The target is a DUF2294 family protein from an Anaerolineales bacterium, possibly a single domain of it: MGDELVLADDVLTAVAADVLSAWQRNHGTENGRAHTVVGPEEIVVVIEDAFSRGELALAAQQPDDPLFARYVQQLLQHVCTEQRARLAVATGRPVVSTGVTTDPAAGWAICFFKLGKR

The starting binder is a nanobody of 126 residues: QVQLQESGGGLVQAGGSLRLSCAASGGTFSINAMAWFRQAPGKAREFAAGIFWDDGDTDYEDSVKGRFTISRDNAKNTMYLQMNSLKPEDTAVYYCAANVKIYDDDGDLLENSLYWGKGTQVTVSS

Co-folded model of the target and the binder:
């Protein structure tokens, strides 16, 4: 039985803001808003309105071509991986795994962080 | 409540060294992790180095690897940052951050929170 993750609201807000800012910097957009969801051993940051008009237009032109989807997922993976150390300090637990998913048509992107025990 | 006190900042010429300290005090707490963040003028506060308190496992931002060494002294609730081969781009306010668990008199967890120090200025002249 592991300890349940208990974090103050200002920590959760800061984590969401940091991930969003890193996402925006890495692909040159000011779009988006983010929030954090906390599970027993998980942290999920959801970015809504995450894609620029250019990215949405590119995705629409190539709906059957996985190249754009792979590019945005690799970019988001890089962004989320860069947040591991900050999250580990914020939660007091190591980040043992990261995952990402994107849905450009729906406009959202998700960073998933699995926390380990200490 | 828990307070973090940084010390050791100052002005140093490029190529020089500084050692920062951050001591945690106040109440009954246990430290899970501590880290140094830094904020250069006009930039966001960014992670520099972190350490887990139980096993001393460390992590470093790429631009400081090999030049900065983070360490801790468990008995003193103090974290250190040895900064060698300093460059002008290392100029920043350095903030101590700590994730701590705070317990009540019955030993029950009251809070698991992230605390920040007020920061210490490091200026590296060319």
């Amino acid at each position: 039985m592991g300890d349940e993750l208990v974090l103050a609201d200002d920590v959760l807000t800061a984590v969401a803001a940091d991930v969003l800012s890193a996402w925006q910097r890495n692909h040159g957009t000011e779009n988006g808003r983010a929030h954090t969801v906390v599970g027993p051993e998980e942290i999920v940051v959801v970015i809504e309105d995450a894609f620029s008009r250019g990215e949405l237009a590119l995705a629409a032109q190539q709906p059957d071509d996985p190249l754009f989807a792979r590019y945005v997922q690799q970019l988001l993976q890089h962004v989320c991986t860069e947040q591991r150390a900050r999250l580990a300090v914020a939660t007091g637990r190591p980040v043992v795994s990261t995952g990402v998913t994107t849905d450009p048509a729906a406009g959202w992107a998700i960073c998933f962080f699995k926390l380990g025990k200490r | 409540q828990v307070q973090l006190q940084e010390s050791g900042g100052g002005l140093v010429q490029a190529g020089g060294s500084l050692r920062l300290s951050c001591a945690a005090s106040g109440g009954t707490f246990s430290i899970n992790a501590m880290a140094w963040f830094r904020q250069a003028p006009g930039k966001a506060r960014e992670f520099a180095a972190g350490i887990f308190w139980d096993d001393g496992d460390t992590d470093y931002e790429d631009s400081v690897k090999g030049r900065f060494t983070i360490s801790r002294d468990n008995a003193k609730n103090t974290m250190y940052l040895q900064m060698n081969s300093l460059k002008p781009e290392d100029t920043a306010v350095y903030y101590c951050a700590a994730n701590v668990k705070i317990y009540d008199d019955d030993g029950d967890l009251l809070e698991n929170s992230l605390y920040w120090g007020k920061g210490t200025q490091v200026t590296v002249s060319s």

Numbering runs sequentially along each chain and follows no antibody scheme. The site centres on a helical stretch of the target, Ala85 to Thr91, and the loop after it, Gly92 to Pro94. Around these lie Arg25, the C-terminal Arg118 and an N-terminal segment including Val6, Leu7, Ala8 and Val11. The starting nanobody meets the helix with framework residues and Ala35, Asn99 and Leu114, while its CDR2 faces the loop and Arg118.

All structures and effects described here come from prediction, and binding has not been measured. Each step is compared with the parent sequence, the best design up to that point.

The first substitution is E111V, in the binder's CDR3, where Glu111 has no lasting contact with the target. Predicted affinity increases. Val111 packs against target Val6, and neighbouring binder Asn112 gains a hydrogen bond to the Val6 backbone. Farther away, binder Phe37 picks up target Val89, while Phe52 loses target Ala88. A small hydrophobic side chain probably suits this nonpolar segment better than a carboxylate, which is costly to strip of water. E111V joins the parent sequence.

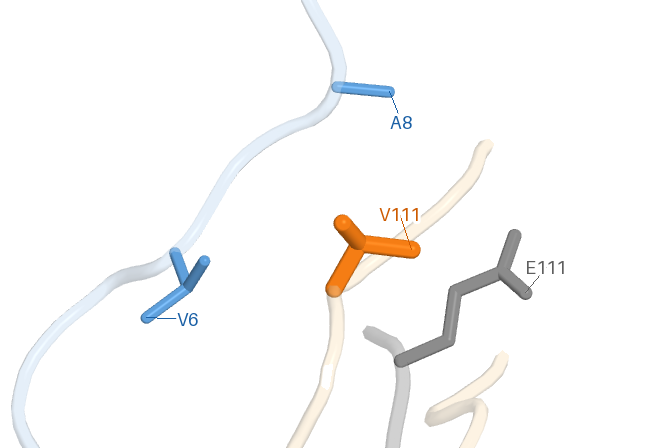
E111V near target Val6 and Ala8, with the old side chain gray, the new one orange and target residues blue. The close-ups each come from a single predicted structure, whose polar contacts are dashed; the description keeps to bonds found in a majority of the models.

Next comes F52W in CDR2, where Phe52 rests against target Arg93, Pro94 and Arg118. The result is a predicted gain. Trp52 keeps those partners and also reaches Ala88 and Gly92. The broader indole ring likely covers more of the end of the helix, while still offering a flat face to proline and arginine. This substitution is kept too.

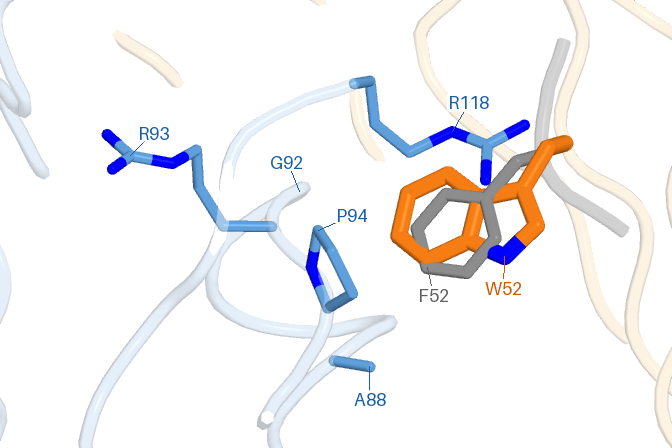
F52W with target Ala88, Gly92, Arg93, Pro94 and Arg118.

The following step combines A35W and D54S. The binder's Ala35, in CDR1, packs on target Val89, and its Asp54, in CDR2, forms a salt bridge with target Arg118. Predicted affinity decreases sharply. Trp35 touches Ala88 as well as Val89, but Ser54 only grazes Arg118, although binder Asp57 now pairs with that arginine. Crowding at 35 or the missing charge at 54 could be responsible, and this step cannot separate them. Both are dropped.

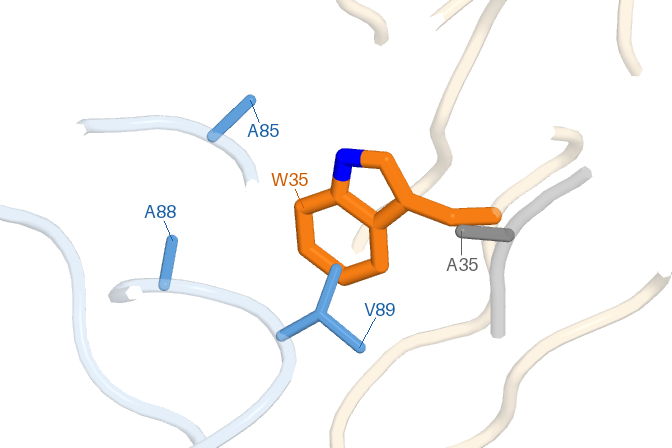
A35W beside target Ala85, Ala88 and Val89.

N99P and V111N both alter CDR3. In the parent sequence, Asn99 hydrogen-bonds to the backbone of target Val89 and Ala90 and packs on Gly92, while Val111 lies against target Val6, Leu7 and Ala8. There is a large predicted loss, and the model cannot place the nanobody with confidence, so no new contacts can be read. Proline has no hydrogen-bond donor to offer the target backbone, and asparagine puts a polar group on a hydrophobic patch. Either may matter, and neither is kept.

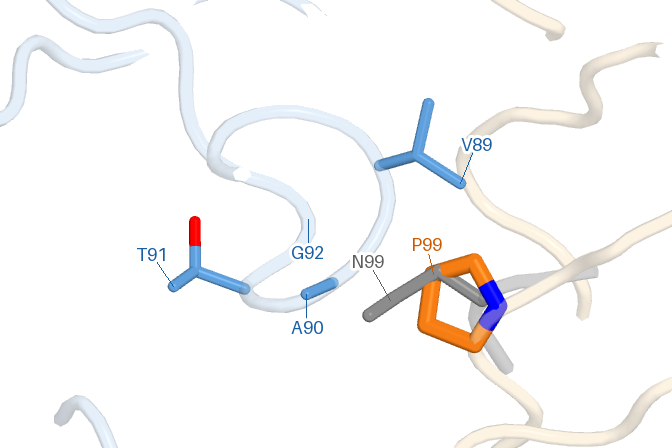
N99P superimposed on the parent's pose, with target Val89, Ala90, Thr91 and Gly92.

A35H changes only the binder alanine that sits against target Val89. Predicted affinity falls steeply. His35 still touches Val89, but the salt bridge from binder Asp54 to target Arg118 disappears. The likely explanation is that a ring does not fit where a methyl group did, and shifts the binder enough to disturb a contact elsewhere. Ala35 stays.

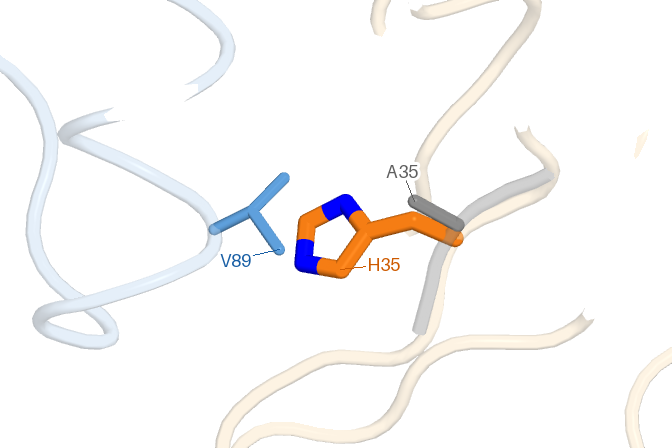
A35H next to target Val89.

D54N is then tried with V111R, replacing a binder aspartate paired with target Arg118 and the valine that covers target Val6, Leu7 and Ala8. Predicted affinity decreases. Asn54 hardly reaches Arg118, and Arg111 retains only Val6. Asparagine has nearly the shape of aspartate without its charge, and arginine is a poor match for a nonpolar patch, so both plausibly contribute. The parent sequence is unchanged.

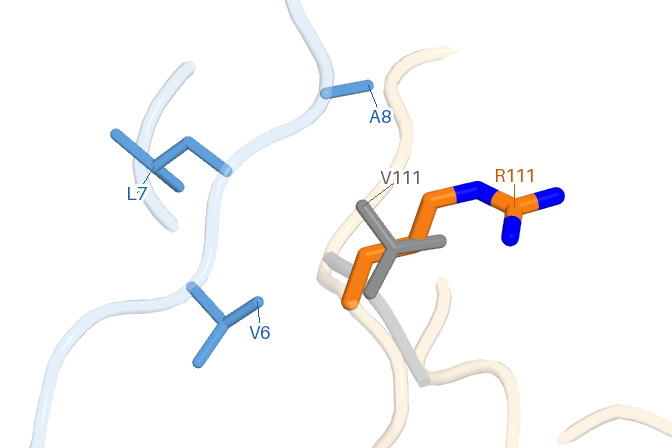
V111R with target Val6, Leu7 and Ala8.

D55I concerns the neighbouring CDR2 aspartate, which also forms a salt bridge with target Arg118. The predicted loss is large. Ile55 makes no persistent contact with the target, and binder Lys101 now sits close to Arg118, positive charge beside positive charge. Asp55 therefore seems to supply a direct attraction and perhaps to offset the nearby lysine as well. It is retained.

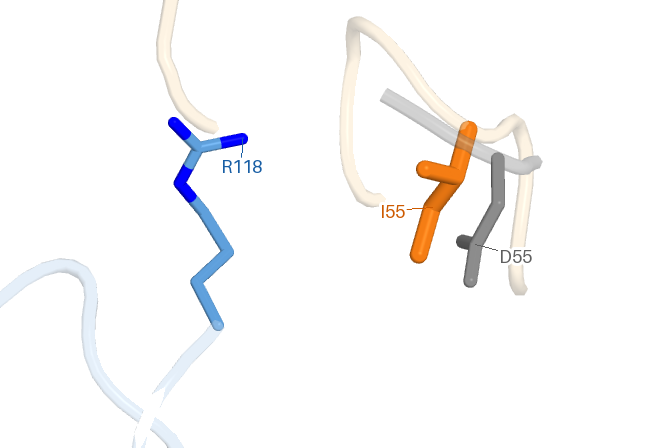
D55I and target Arg118.

The next step pairs D59N in CDR2 with A97E in CDR3. Asp59 has no regular partner on the target, and Ala97 just brushes target Val89. Together they bring a predicted loss. Asn59 packs on target Ala85, Glu97 forms a salt bridge with target Arg86, and binder Ala33 and Leu114 gain contacts with target Val89 and Val11, respectively. However, binder Phe37 and Leu114 both leave Val89, and binder Arg45 loses its backbone hydrogen bond to Arg86. The new contacts apparently do not make up for disturbing the existing ones, and the pair is discarded.

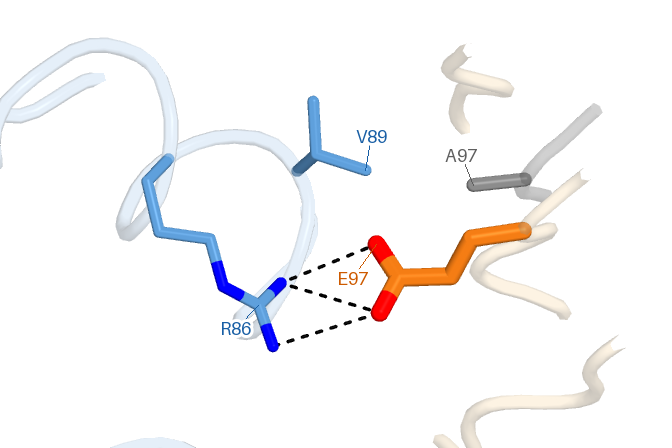
A97E near target Arg86 and Val89.

With D55E and N99I, the binder residues replaced are an aspartate bridging to target Arg118 and the asparagine bonded to the backbone of target Val89 and Ala90. Predicted affinity drops a long way, and no reliable binding arrangement emerges. Glutamate preserves the charge with a longer reach, whereas the isoleucine side chain cannot hydrogen-bond at all. Chemistry makes N99I the likelier cause, though the step does not isolate it. Neither goes forward.

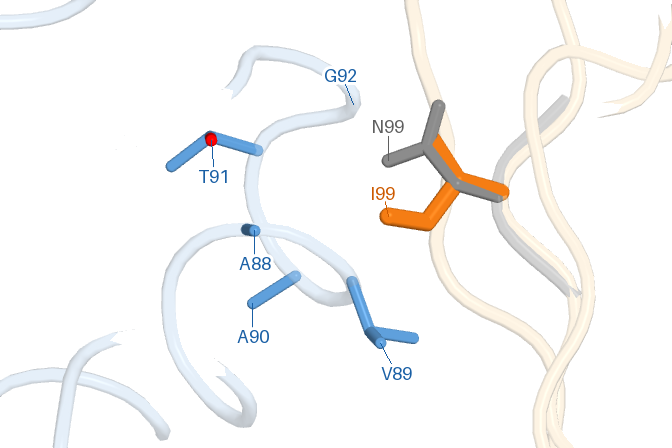
N99I overlaid on the parent's pose, with target Ala88, Val89, Ala90, Thr91 and Gly92.

L110I and N112I flank Val111 in CDR3. Leu110 only skims target Val6. Asn112 makes backbone-to-backbone hydrogen bonds with target Val6 and Ala8, plus a further bond to the Val6 backbone. Predicted affinity increases. Ile110 remains marginal, while Ile112 keeps the backbone pairing and trades the extra bond for packing on target Leu7. Isoleucine branches at its beta carbon and favors an extended backbone, which may suit this strand-like pairing. The contacts point to position 112, but the gain belongs to the pair, and both enter the parent sequence.

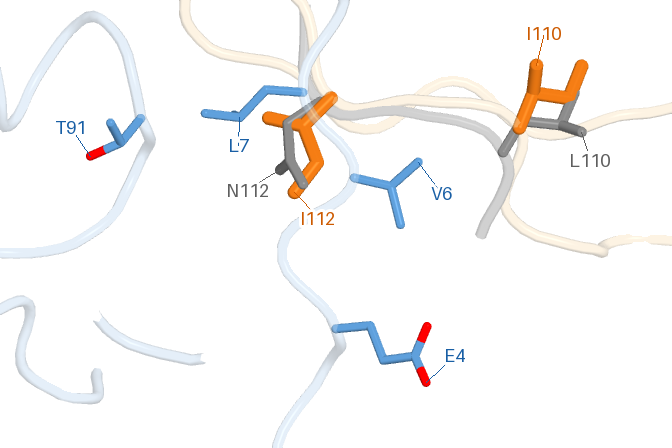
N112I and L110I with target Glu4, Val6, Leu7 and Thr91.

I112M replaces the new isoleucine, with its backbone bonds to target Val6 and Ala8 and its packing on Leu7. This gives a predicted loss. Met112 has the same partners, so the contacts alone do not explain it. A flexible, unbranched side chain may hold the extended backbone less well. The parent keeps Ile112.

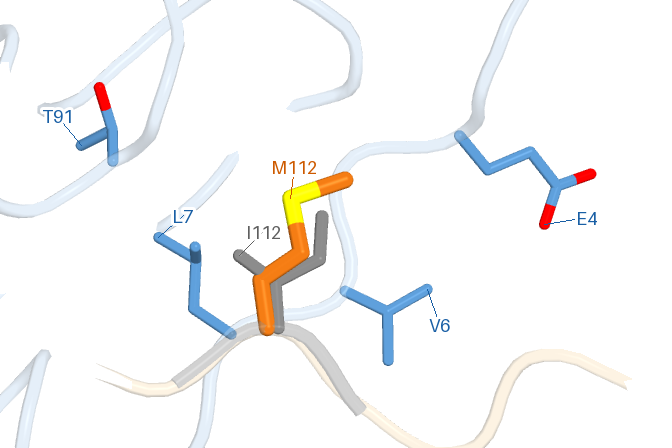
I112M among target Glu4, Val6, Leu7 and Thr91.

W52D and N99T come next. Binder Trp52 spans target Ala88, Gly92, Arg93, Pro94 and Arg118, and Asn99 bonds to the backbone at the end of the target helix. Predicted affinity decreases greatly, leaving the complex too uncertain for contacts to be assigned. Aspartate might seem attractive near arginines, but it gives up the broad ring surface, and threonine may be too short to reproduce the asparagine's bonds. Their shares of the loss are unknown, and both are set aside.

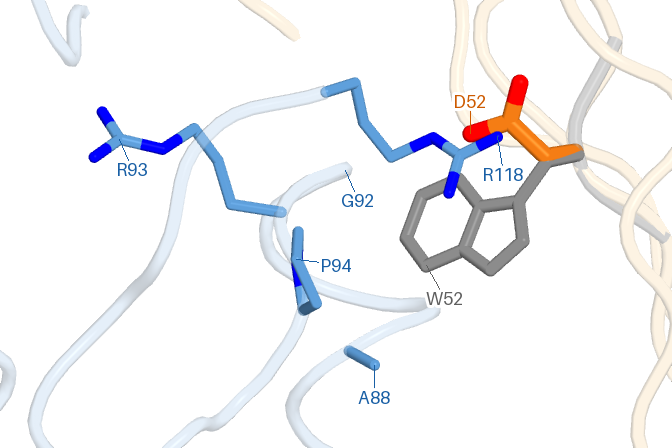
W52D placed on the parent's pose, with target Ala88, Gly92, Arg93, Pro94 and Arg118.

L114F changes the CDR3 leucine that packs on target Val89 and Ala90. A large predicted loss follows. Phe114 touches the same residues, but the framework contacts rearrange. Binder Glu46 loses the salt bridges it makes in the parent to target Arg25 and Arg86, Phe47 loses target Val89, and Ala44 comes against target Arg25. As at position 35, extra bulk against the helix probably nudges the whole nanobody out of position. Leu114 remains.

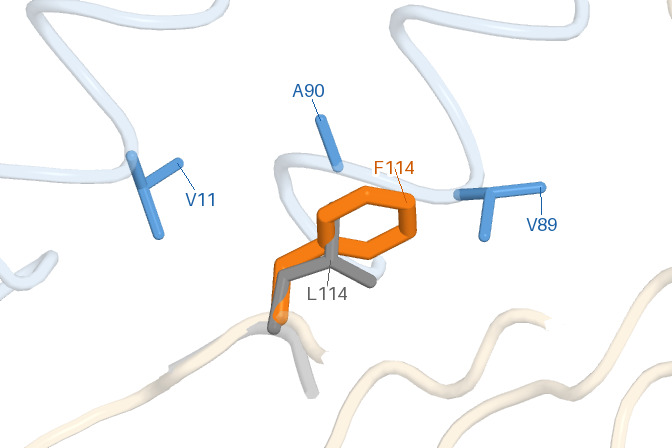
L114F with target Val11, Val89 and Ala90.

In S113I, the CDR3 residue replaced is a serine in only faint contact with target Ala8 and Val11. Predicted affinity decreases markedly. Ile113 packs on Ala8, but binder Val111 loses target Leu7. The larger side chain may lever the adjacent residues away from the target's N-terminal segment. It is not adopted.

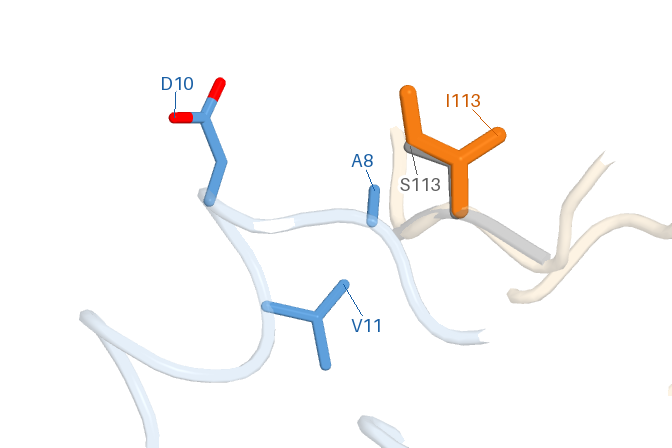
S113I beside target Ala8, Asp10 and Val11.

S113G instead removes the side chain of that serine, which lies at the fringe of target Ala8 and Val11. Here the result is a predicted loss of more ordinary size. Gly113 keeps only a faint contact with Val11. So small a change in contacts explains little, but glycine may loosen the loop. Serine, which stays, seems to offer some restraint without crowding.

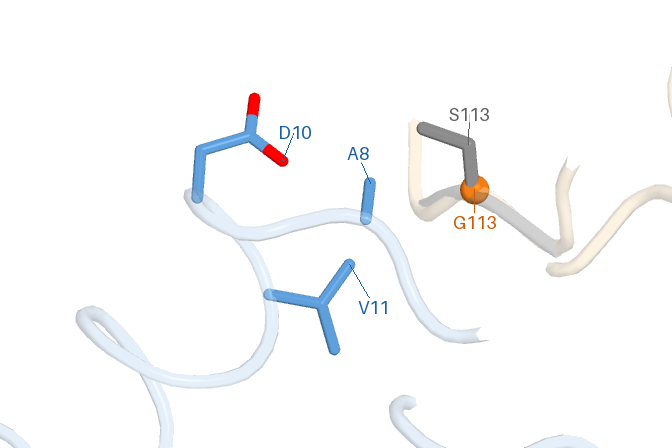
S113G beside target Ala8, Asp10 and Val11.

I112L swaps isoleucine for its isomer at the binder position that pairs with the backbone of target Val6 and Ala8 and packs on Leu7. The predicted loss is large. Leu112 preserves all these contacts, so they offer no explanation. Leucine and methionine both lack a beta branch, which suggests that shape matters here beyond hydrophobicity. Ile112 is kept.

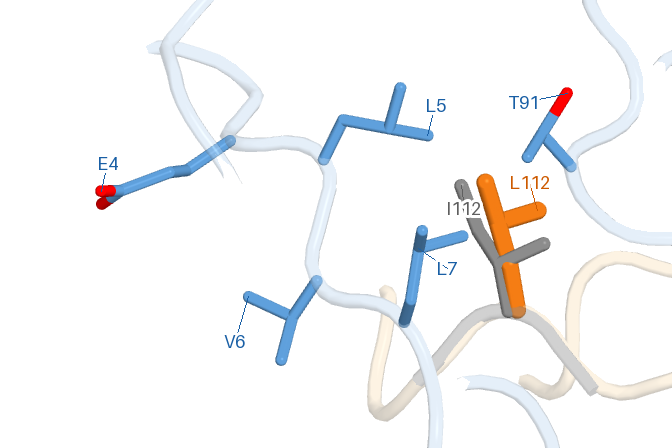
I112L with target Glu4, Leu5, Val6, Leu7 and Thr91.

A35M puts a long, flexible side chain in place of the binder alanine against target Val89. Predicted affinity decreases sharply, and the model settles on no trustworthy pose. Together with the histidine and tryptophan variants, this suggests that there is little room at position 35, even for a side chain that can bend. The substitution is rejected.

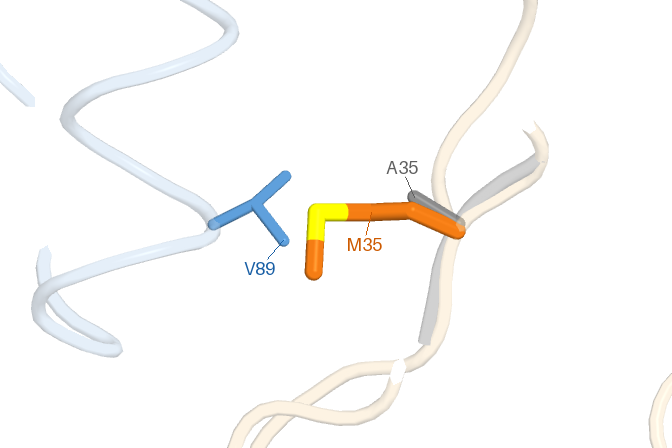
A35M superimposed on the parent's pose, next to target Val89.

The best design overall carries F52W, L110I, E111V and N112I. It shows a large predicted gain over the starting nanobody, and its interface is modelled with confidence.

Its sequence is: QVQLQESGGGLVQAGGSLRLSCAASGGTFSINAMAWFRQAPGKAREFAAGIWWDDGDTDYEDSVKGRFTISRDNAKNTMYLQMNSLKPEDTAVYYCAANVKIYDDDGDLIVISLYWGKGTQVTVSS

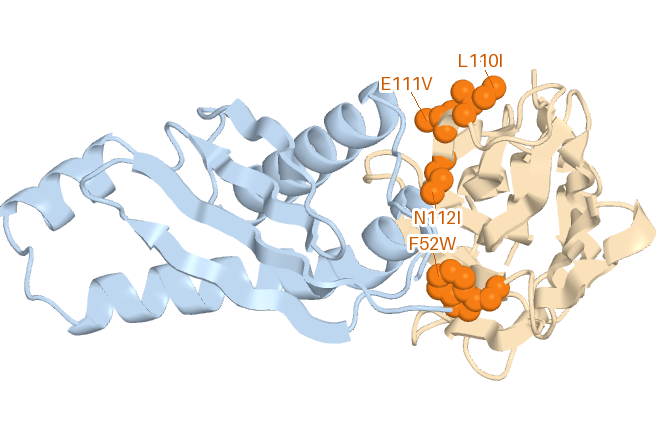
The whole final complex, with the target pale blue, the binder pale orange and the side chains that differ from the start as orange spheres.

The predictions favor a binder that fits closely around target Val89 and Ala90, with a small alanine at 35, leucine at 114, and framework Phe37 and Phe47 against the helix. Beside these, binder Glu46 pairs with target Arg25 and Arg86, and Arg45 makes a backbone hydrogen bond to Arg86. At the end of the helix, they favor tryptophan at 52 and a hydrogen-bonding asparagine at 99, although Asn99 is never changed alone. Target Arg118 is best met by aspartates at 54 and 55, with the clearer evidence for 55. Along target Val6 to Ala8, the preference is for backbone pairing with beta-branched hydrophobic residues, valine at 111 and isoleucine at 112, followed by serine at 113.

The predictions argue against added bulk at 35, 113 or 114, glycine at 113, leucine or methionine at 112, charge at 111, and removing the acids near Arg118. They also discourage adding a new contact at the expense of the packing around Val89.